The target is a lipoprotein with this sequence: MTPHRSRCALGFGVVAIALAACGTPSPDLFVVERTGAVPGAKLDLRVQDGGEVTCNGKSAGMMSSDQLITARELIRELSGGKVDRQNDQTSDSGPLDRDLVLPPGPRSILRFELRAEEGTIAFSDSSAKQPEGFFKVTRLVRDLAKSVCKLPR

The starting binder is a 123-residue nanobody (VHH): QVQLVESGGGLVQAGGSLRLSCTASGRTSDIGYVAWFRQAPGKERDRVSAISWRNGDTWYHDSVKGRFTISRDNAKNTVYLQMNSLKPEDTAVYYCAARLKMYSGTSPLEYYWGQGTQVTVSS

Backbone model:
């Protein structure tokens, strides 16, 4: 890993131990657009590989280490990137690699589009035949919206 | 501003092996994801295998698992596809394709494509 880092100038003054803090931003792990008919449904969520989160265009700080692990494992799961395991017997290409788009189901409230280097997926909370990973996207997005973005949903 | 050049294609008997190479030039430090695709006559272009620069994870289409291996040589900016136990059904033009790392949530997700290399597997 060789991020584009500079020895960022730090503010002078009493900043005693701060190393240069303006390193090159890490690339995105993924972005999510969430929409819907309920108040507060609209969310543009950007998750960087280094753990930085941006919510509706505003930097919201760092997710926890556990959240970042969850996010990375989720992208791996959605990509179908498993090596040869016996238990992976229904392993078609992952939904992300197939750019899988599921139509909304009945009484859809929220719609998600996730984009990553590996591909794009789109689905609604009520879409039929969702891969398990799609439910995990819904949960992770809600968790980050509440805990990092400080949003009600 | 990434150029990809494939090599290593050719004619081989069923059961044989080939190694394809994809050498990248230009903005190679910005590459985030490389995939091999193939397209047989009259068929859609299919993703065959991929490797992520972020974490080294690999992906294989079910039809090639256990027979094909993707790898990279960082010093040479080269991605390989080792193809073993080749079948006539593997006959296709093989393309190397790359996506750049995403920044700022708005980076394009379009592939940069090589020109392709023909693989022909005879019975």
């Amino acid at each position: 890993m060789t991020p584009h880092r500079s020895r960022c100038a730090l503010g002078f003054g009493v900043v005693a131990i701060a190393l240069a803090a303006c390193g090159t931003p890490s690339p995105d792990l993924f972005v999510v657009e969430r929409t819907g008919a309920v108040p507060g449904a609209k969310l543009d969520l950007r998750v960087q590989d280094g753990g930085e989160v941006t919510c509706n265009g505003k930097s919201a700080g760092m997710m926890s280490s556990d959240q970042l692990i969850t996010a990375r494992e989720l992208i791996r799961e959605l990509s179908g990137g498993k090596v040869d395991r016996q238990n992976d017997q229904t392993s078609d290409s992952g939904p992300l690699d197939r750019d899988l788009v599921l139509p909304p189901g009945p009484r859809s409230i929220l719609r998600f589009e996730l984009r990553a280097e590996e591909g794009t997926i789109a689905f609604s909370d009520s879409s039929a035949k969702q891969p398990e990973g799609f439910f995990k996207v819904t949960r992770l997005v809600r968790d980050l919206a509440k805990s990092v973005c400080k949003l009600p949903r | 501003q990434v150029q990809l050049v494939e090599s290593g294609g050719g004619l081989v008997q069923a059961g044989g092996s080939l190694r394809l190479s994809c050498t990248a030039s230009g903005r190679t430090s910005d590459i985030g994801y490389v995939a091999w695709f193939r397209q047989a006559p009259g068929k859609e272009r299919d993703r065959v295998s991929a490797i992520s620069w972020r974490n080294g994870d690999t992906w294989y289409h079910d039809s090639v698992k256990g027979r094909f291996t993707i790898s990279r040589d960082n010093a040479k900016n080269t991605v390989y596809l080792q193809m073993n136990s080749l079948k006539p059904e593997d006959t296709a033009v093989y393309y190397c394709a790359a996506r750049l790392k995403m920044y700022s949530g708005t980076s394009p997700l379009e592939y940069y494509w090589g020109q392709g290399t023909q693989v022909t597997v005879s019975s």

The site centres on two target loops, one carrying S26, P27 and D28, the other the acidic pair E117 and E118. Target V31, R115 and A116 lie in strands, and R76 and D97 in helices. The nanobody's CDR3 covers the P27 loop and the strand residues, all three CDRs meet the acidic pair, CDR2 also reaches target R76, and framework R47 pairs with target D97. Numbering is sequential along each chain and follows no antibody scheme.

All structures and binding effects described here are computed, and none has been measured. Each variant is made from the best design so far, called the reference, and compared with it.

M102F, in CDR3, has a strongly negative predicted effect. The methionine makes a backbone-to-backbone hydrogen bond with target D28 and lies against D28, V31, R115, A116 and E117. With phenylalanine, the binder cannot be placed reliably. A flexible, unbranched chain probably follows this surface better than a rigid ring.

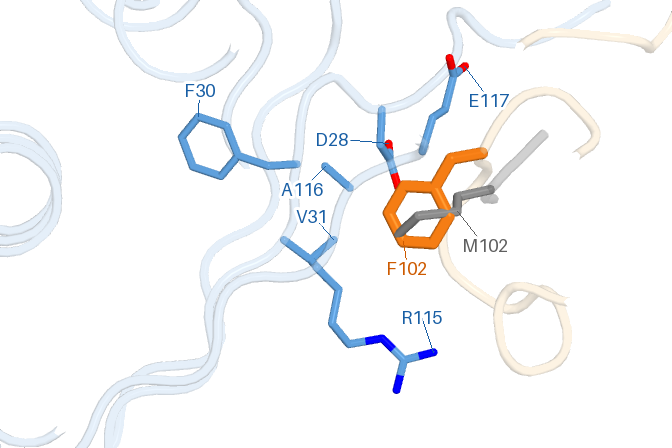
M102F is shown with the old side chain in gray, the new one in orange, and target residues including D28, V31 and R115 in blue. The close-ups each come from a single predicted structure, whose polar contacts are dashed; the discussion ignores those that don't recur across predictions.

For Y33I, in CDR1, the predicted effect is neutral, and the reference stays. Isoleucine rests against target E118 as tyrosine does, so that contact does not require a ring. Elsewhere, hydrogen bonds from binder R47 to target D97 and from binder G105 to target R115 are lost.

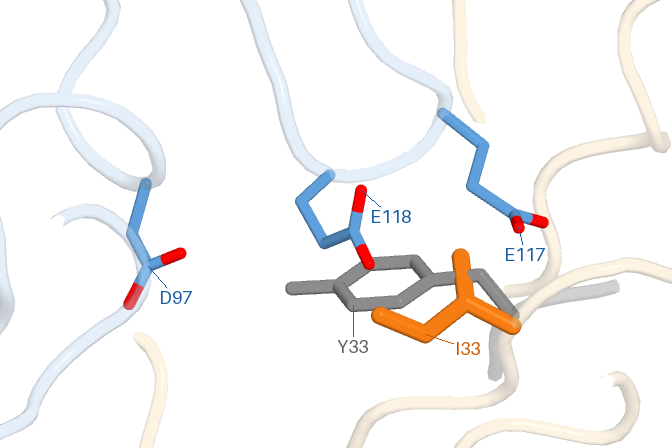
Y33I is shown with target D97, E117 and E118.

G32T, next door in CDR1, is predicted to have a large negative effect. The glycine only grazes target E117, and the threonine variant gives no dependable complex. There may be no room for a side chain, or the loop may need a backbone shape that glycine allows.

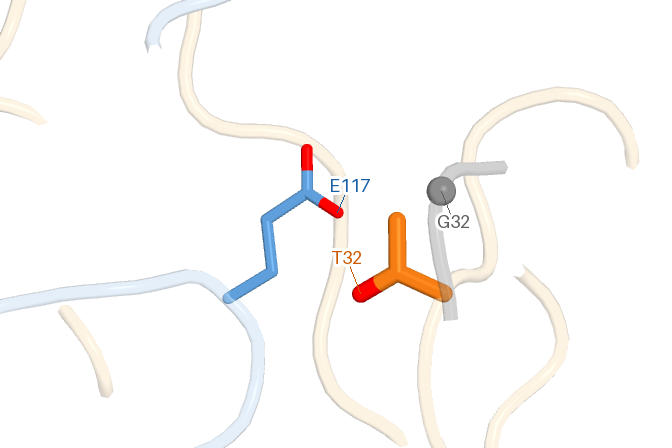
G32T appears beside target E117.

The predicted effect of Y33T is negative. Packing against target E118 gives way to a marginal touch on E117, and binder W59 leaves target G80. Threonine seems too small to fill the space that tyrosine or isoleucine occupies.

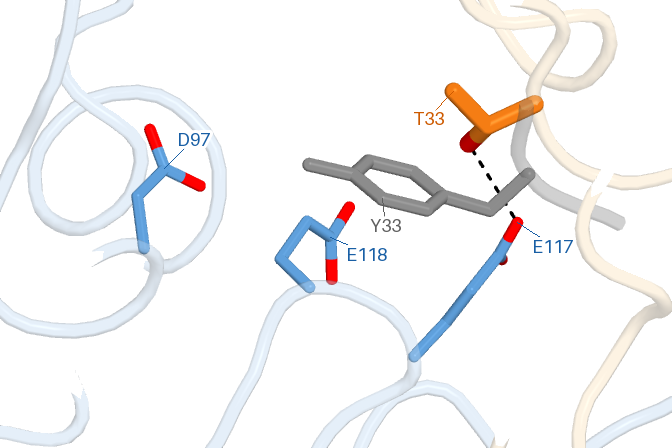
Target D97, E117 and E118 are drawn around Y33T.

S52D, in CDR2, comes out strongly negative in the prediction. The serine sits just within reach of target E118, whereas aspartate leaves the binding mode uncertain. Repulsion between neighbouring carboxylates is a likely cause.

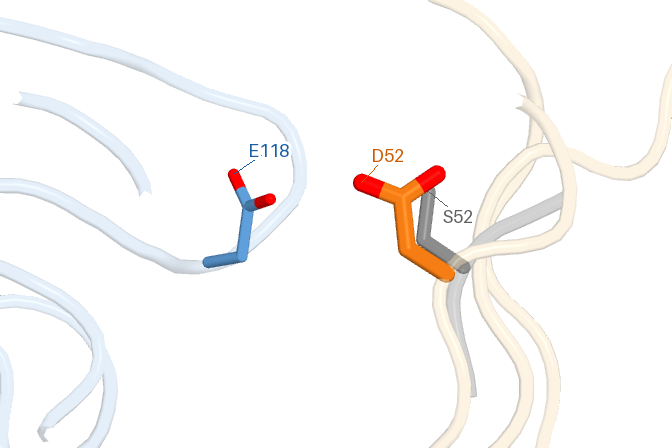
S52D is shown with target E118.

W53L, also in CDR2, has a positive predicted effect and becomes the reference. Neither tryptophan nor leucine touches the target consistently, so direct contacts do not explain the gain. The adjacent binder R54 now lies against target P27, which may reflect a small adjustment of the loop.

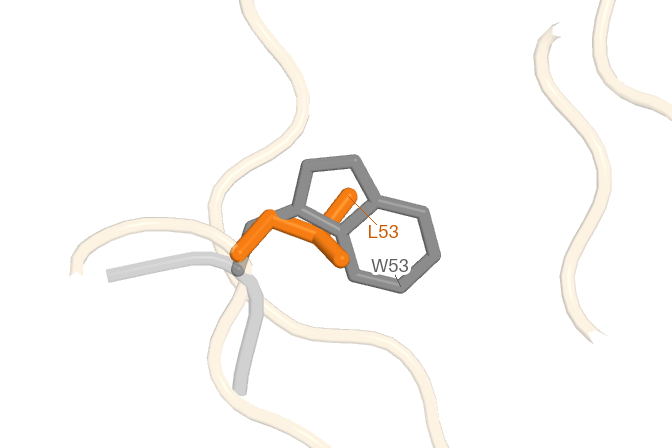
W53L is shown with no target residue close enough to draw.

With R99Y, in CDR3, the predicted effect is strongly negative. The arginine lies against target E117 and hydrogen-bonds to its backbone, while the tyrosine variant has no trustworthy placement. A long, positively charged donor plausibly suits this acidic loop in a way a neutral ring cannot.

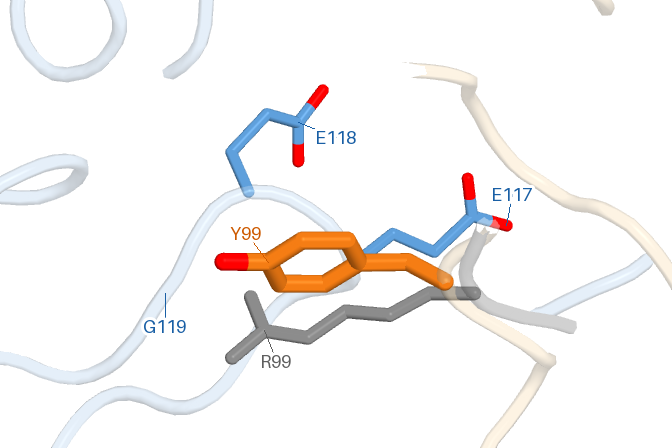
R99Y is laid onto the earlier design's pose, with target E117, E118 and G119.

D57R, in CDR2, gives a negative predicted effect. The aspartate packs against target R76 and forms a salt bridge with it. Arginine finds no lasting partner, and binder M102 loses contact with target E117. Reversing the charge presumably turns an attraction to R76 into a repulsion.

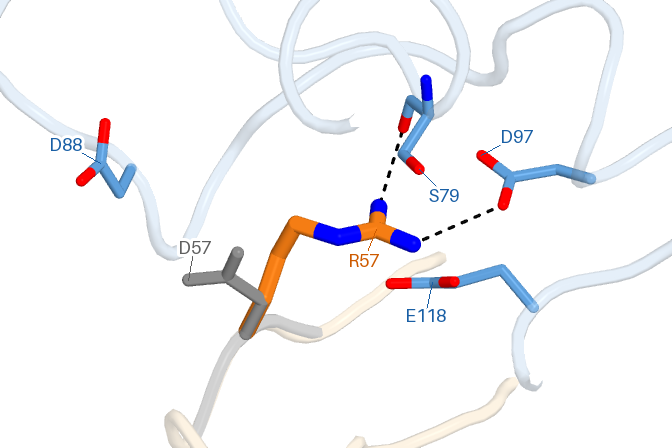
D57R is shown with target S79, D88, D97 and E118, the old binder laid onto the new pose.

For G32W, the prediction is a large negative effect. Where glycine brushes target E117, tryptophan leaves no credible bound arrangement. Since the much smaller threonine behaves alike, the position appears to need glycine itself.

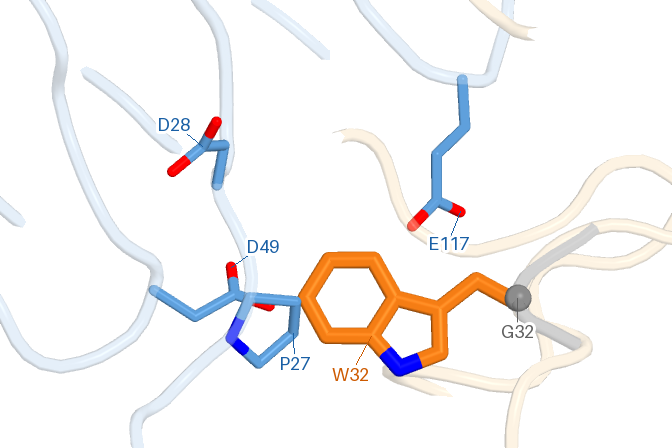
G32W is laid onto the earlier design's pose, with target P27, D28, D49 and E117.

R54F, in CDR2, has a strongly negative predicted effect. The arginine forms salt bridges with target D49, E117 and E118 and also rests on P27. Phenylalanine cannot pair with these acids, and the variant cannot be positioned with confidence. A positive charge within this cluster probably anchors the binder.

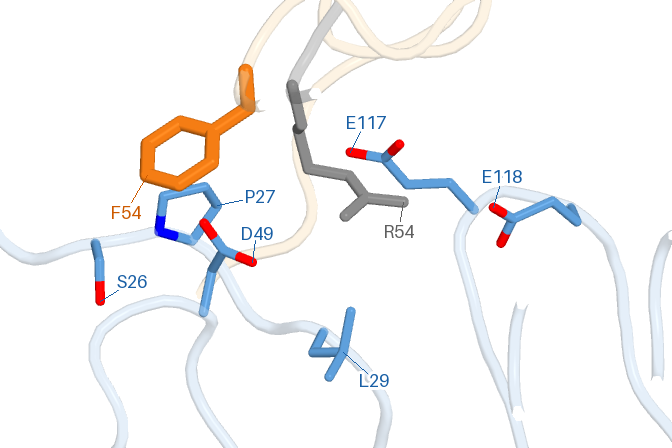
R54F is shown among target P27, D49, E117 and E118.

The predicted effect of N55F, in CDR2, is positive, and this replacement joins W53L in the reference. Asparagine has no stable contact, but phenylalanine lies against I75 and R76 on a target helix. Binder R54 gains hydrogen bonds to the backbone of target D28 and L29, and binder S52 bonds to target E118. Some packing is lost: binder R54, D57 and M102 no longer press on target P27, R76 and E117, respectively. The ring likely helps by covering the isoleucine and the nonpolar stem of the arginine, and it may also seat CDR2 better.

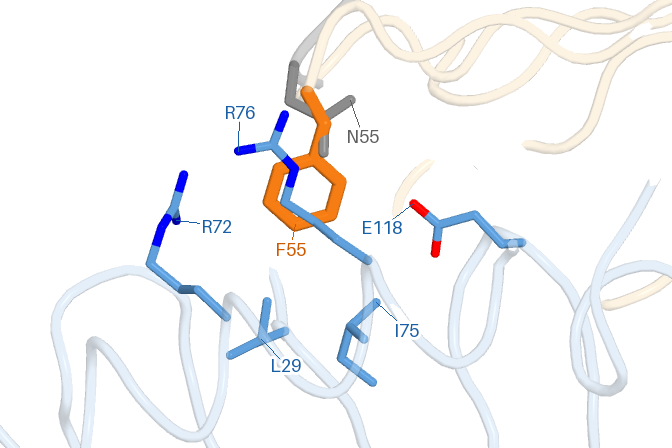
N55F is shown with target L29, R72, I75 and R76, the old binder laid onto the new pose.

M102Y is strongly negative in its predicted effect. Tyrosine keeps the backbone hydrogen bond with target D28 and the packing on D28, V31 and R115, losing only A116. It even adds a hydrogen bond to R115, while binder S104 gains a backbone bond to target D28. These contacts hardly explain so large a drop, but together with M102F the result suggests that an aromatic ring fits poorly here.

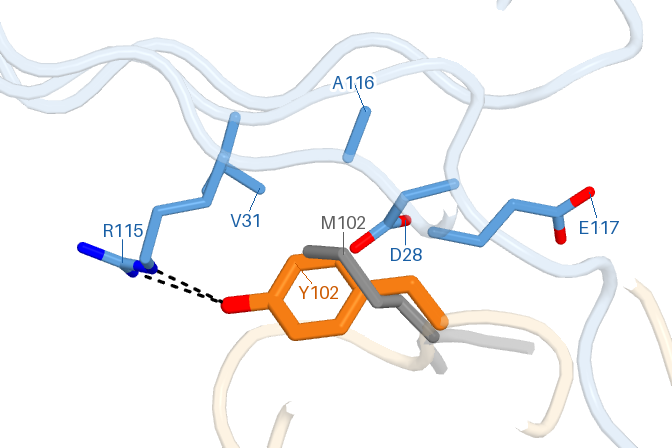
M102Y appears with target D28, V31, R115 and A116.

R54Y brings a large negative predicted effect. Tyrosine touches target P27 and hydrogen-bonds to D49, but the arginine's salt bridges to D49, E117 and E118 are gone, as are its bonds to the D28 and L29 backbone. Binder F55 also shifts from target I75 and R76 to L29. As with phenylalanine, a neutral ring seems unable to stand in for the charge, even when it carries a hydroxyl.

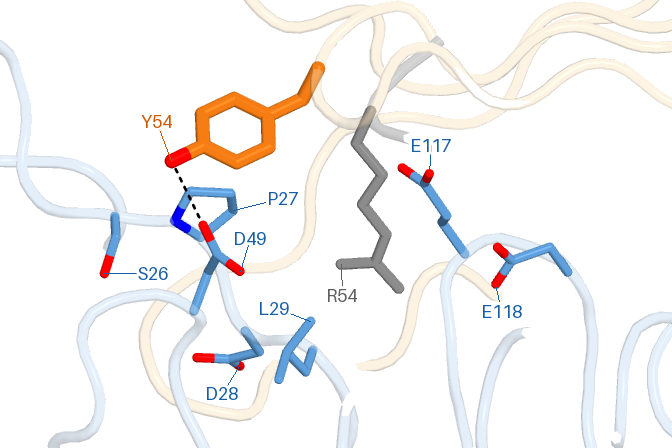
R54Y is shown among target P27, D28, L29, D49, E117 and E118.

For F55L, the predicted effect is strongly negative. Leucine gives up the packing on target I75 and R76 and only skims L29, D49 and R72. Binder R54 also loses the backbone hydrogen bonds that arrived with F55. Hydrophobicity alone is apparently not enough, and the ring's reach and flat face may be what counts.

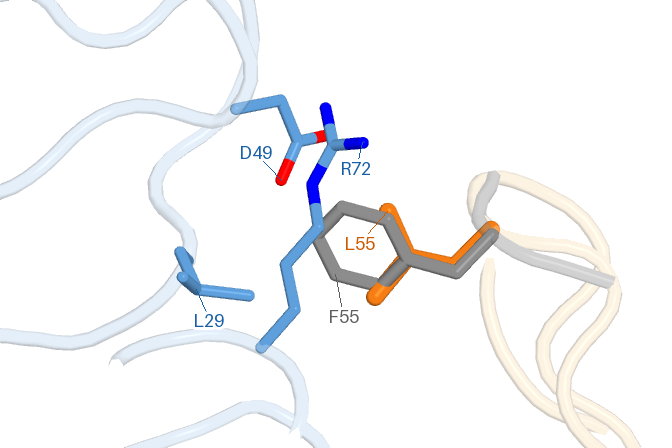
F55L is shown with target L29, D49 and R72, the old binder laid onto the new pose.

Y33I, now made on the W53L/N55F reference, has a positive predicted effect and is carried forward. Isoleucine contacts both target E117 and E118, where tyrosine meets only E118. Binder R47 trades its hydrogen bond to the backbone of target D97 for a salt bridge, and binder S52 loses its bond to target E118. The same replacement is neutral in the starting design, so the CDR2 changes may let the branched side chain settle closer to the acidic loop.

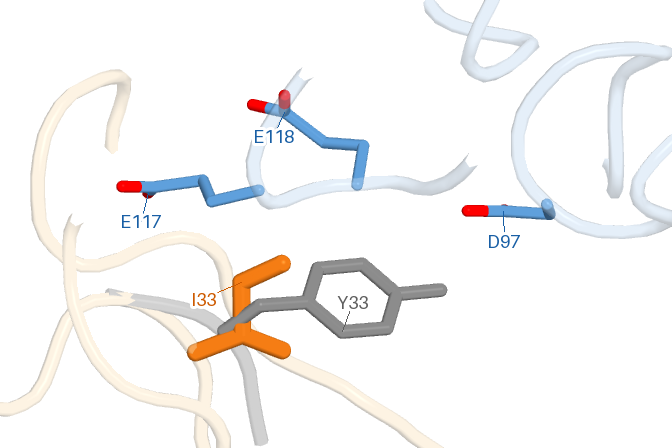
Y33I is drawn with target D97, E117 and E118.

G32D has a large negative predicted effect. Glycine's faint contact with target E117 gives way to a complex too uncertain to interpret. Charge repulsion may contribute, but neutral threonine and tryptophan fare as badly, which points to the loss of glycine as the shared cause.

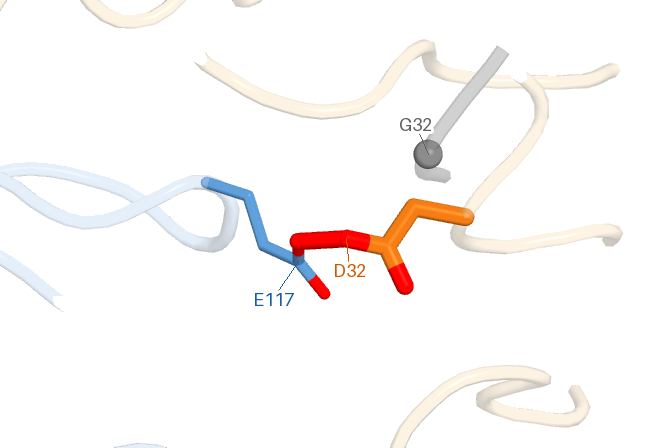
G32D appears beside target E117.

D57N leaves the prediction essentially unchanged and is not kept. The salt bridge with target R76 is exchanged for a hydrogen bond to the backbone of target G80, and binder W59 gains contact with target D97. These new contacts may offset the lost charge pair.

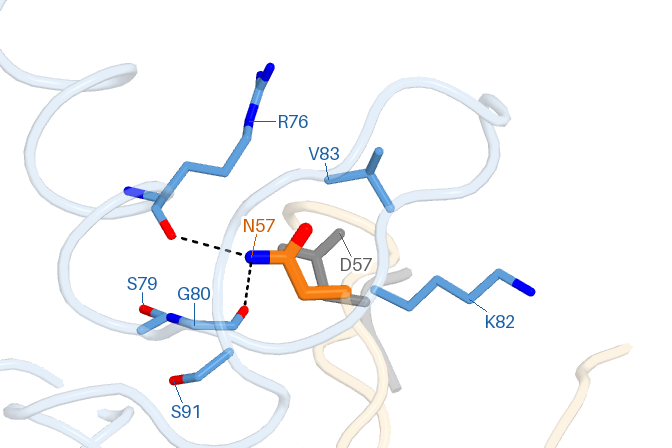
D57N is shown with target residues including R76, S79 and G80.

With D57W, the predicted effect is strongly negative. Tryptophan lies against target R76, S79 and E118 but forms no salt bridge. Binder R54 loses its hold on target L29 and its salt bridge with E118. Although binder F55 and W59 pick up contacts, the bulky ring appears to disturb the more valuable network around R54.

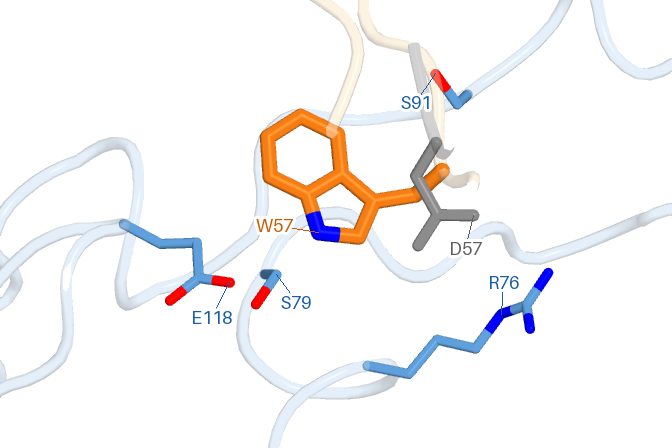
D57W is shown with target R76, S79, S91 and E118.

The best design overall is Y33I/W53L/N55F. Its predicted effect relative to the start is strongly positive, and its interface is modelled with confidence.

Its sequence is: QVQLVESGGGLVQAGGSLRLSCTASGRTSDIGIVAWFRQAPGKERDRVSAISLRFGDTWYHDSVKGRFTISRDNAKNTVYLQMNSLKPEDTAVYYCAARLKMYSGTSPLEYYWGQGTQVTVSS

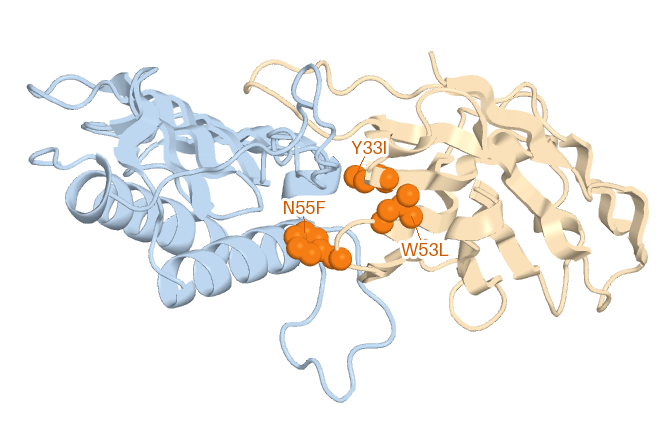
The whole final complex is shown with the target in pale blue, the binder in pale orange, and the side chains that differ from the start as orange spheres.

The predictions favor a binder that meets the target's acidic patch with arginines. Binder R54 bridges target D49, E117 and E118 and bonds to the backbone of D28 and L29, while binder R99 bonds to the backbone of target E117 and E118. Around these, they favor nonpolar side chains of particular shapes: phenylalanine at binder position 55 against helical target R72, I75 and R76, flexible methionine at 102 against target D28, V31, R115 and A116, and, once the CDR2 replacements are present, isoleucine at 33 against the acidic pair. Binder position 32 does best as glycine, and 57 as a small polar residue, either aspartate or asparagine. Leucine is preferred to tryptophan at 53, though it has no steady contact to explain why.

On the binder, the predictions argue against aromatic rings at 54, 99 and 102, a side chain at 32, an acid at 52, arginine or tryptophan at 57, threonine at 33 and leucine at 55. Added contacts alone are a poor guide to predicted binding, especially when they come at the expense of those made by R54.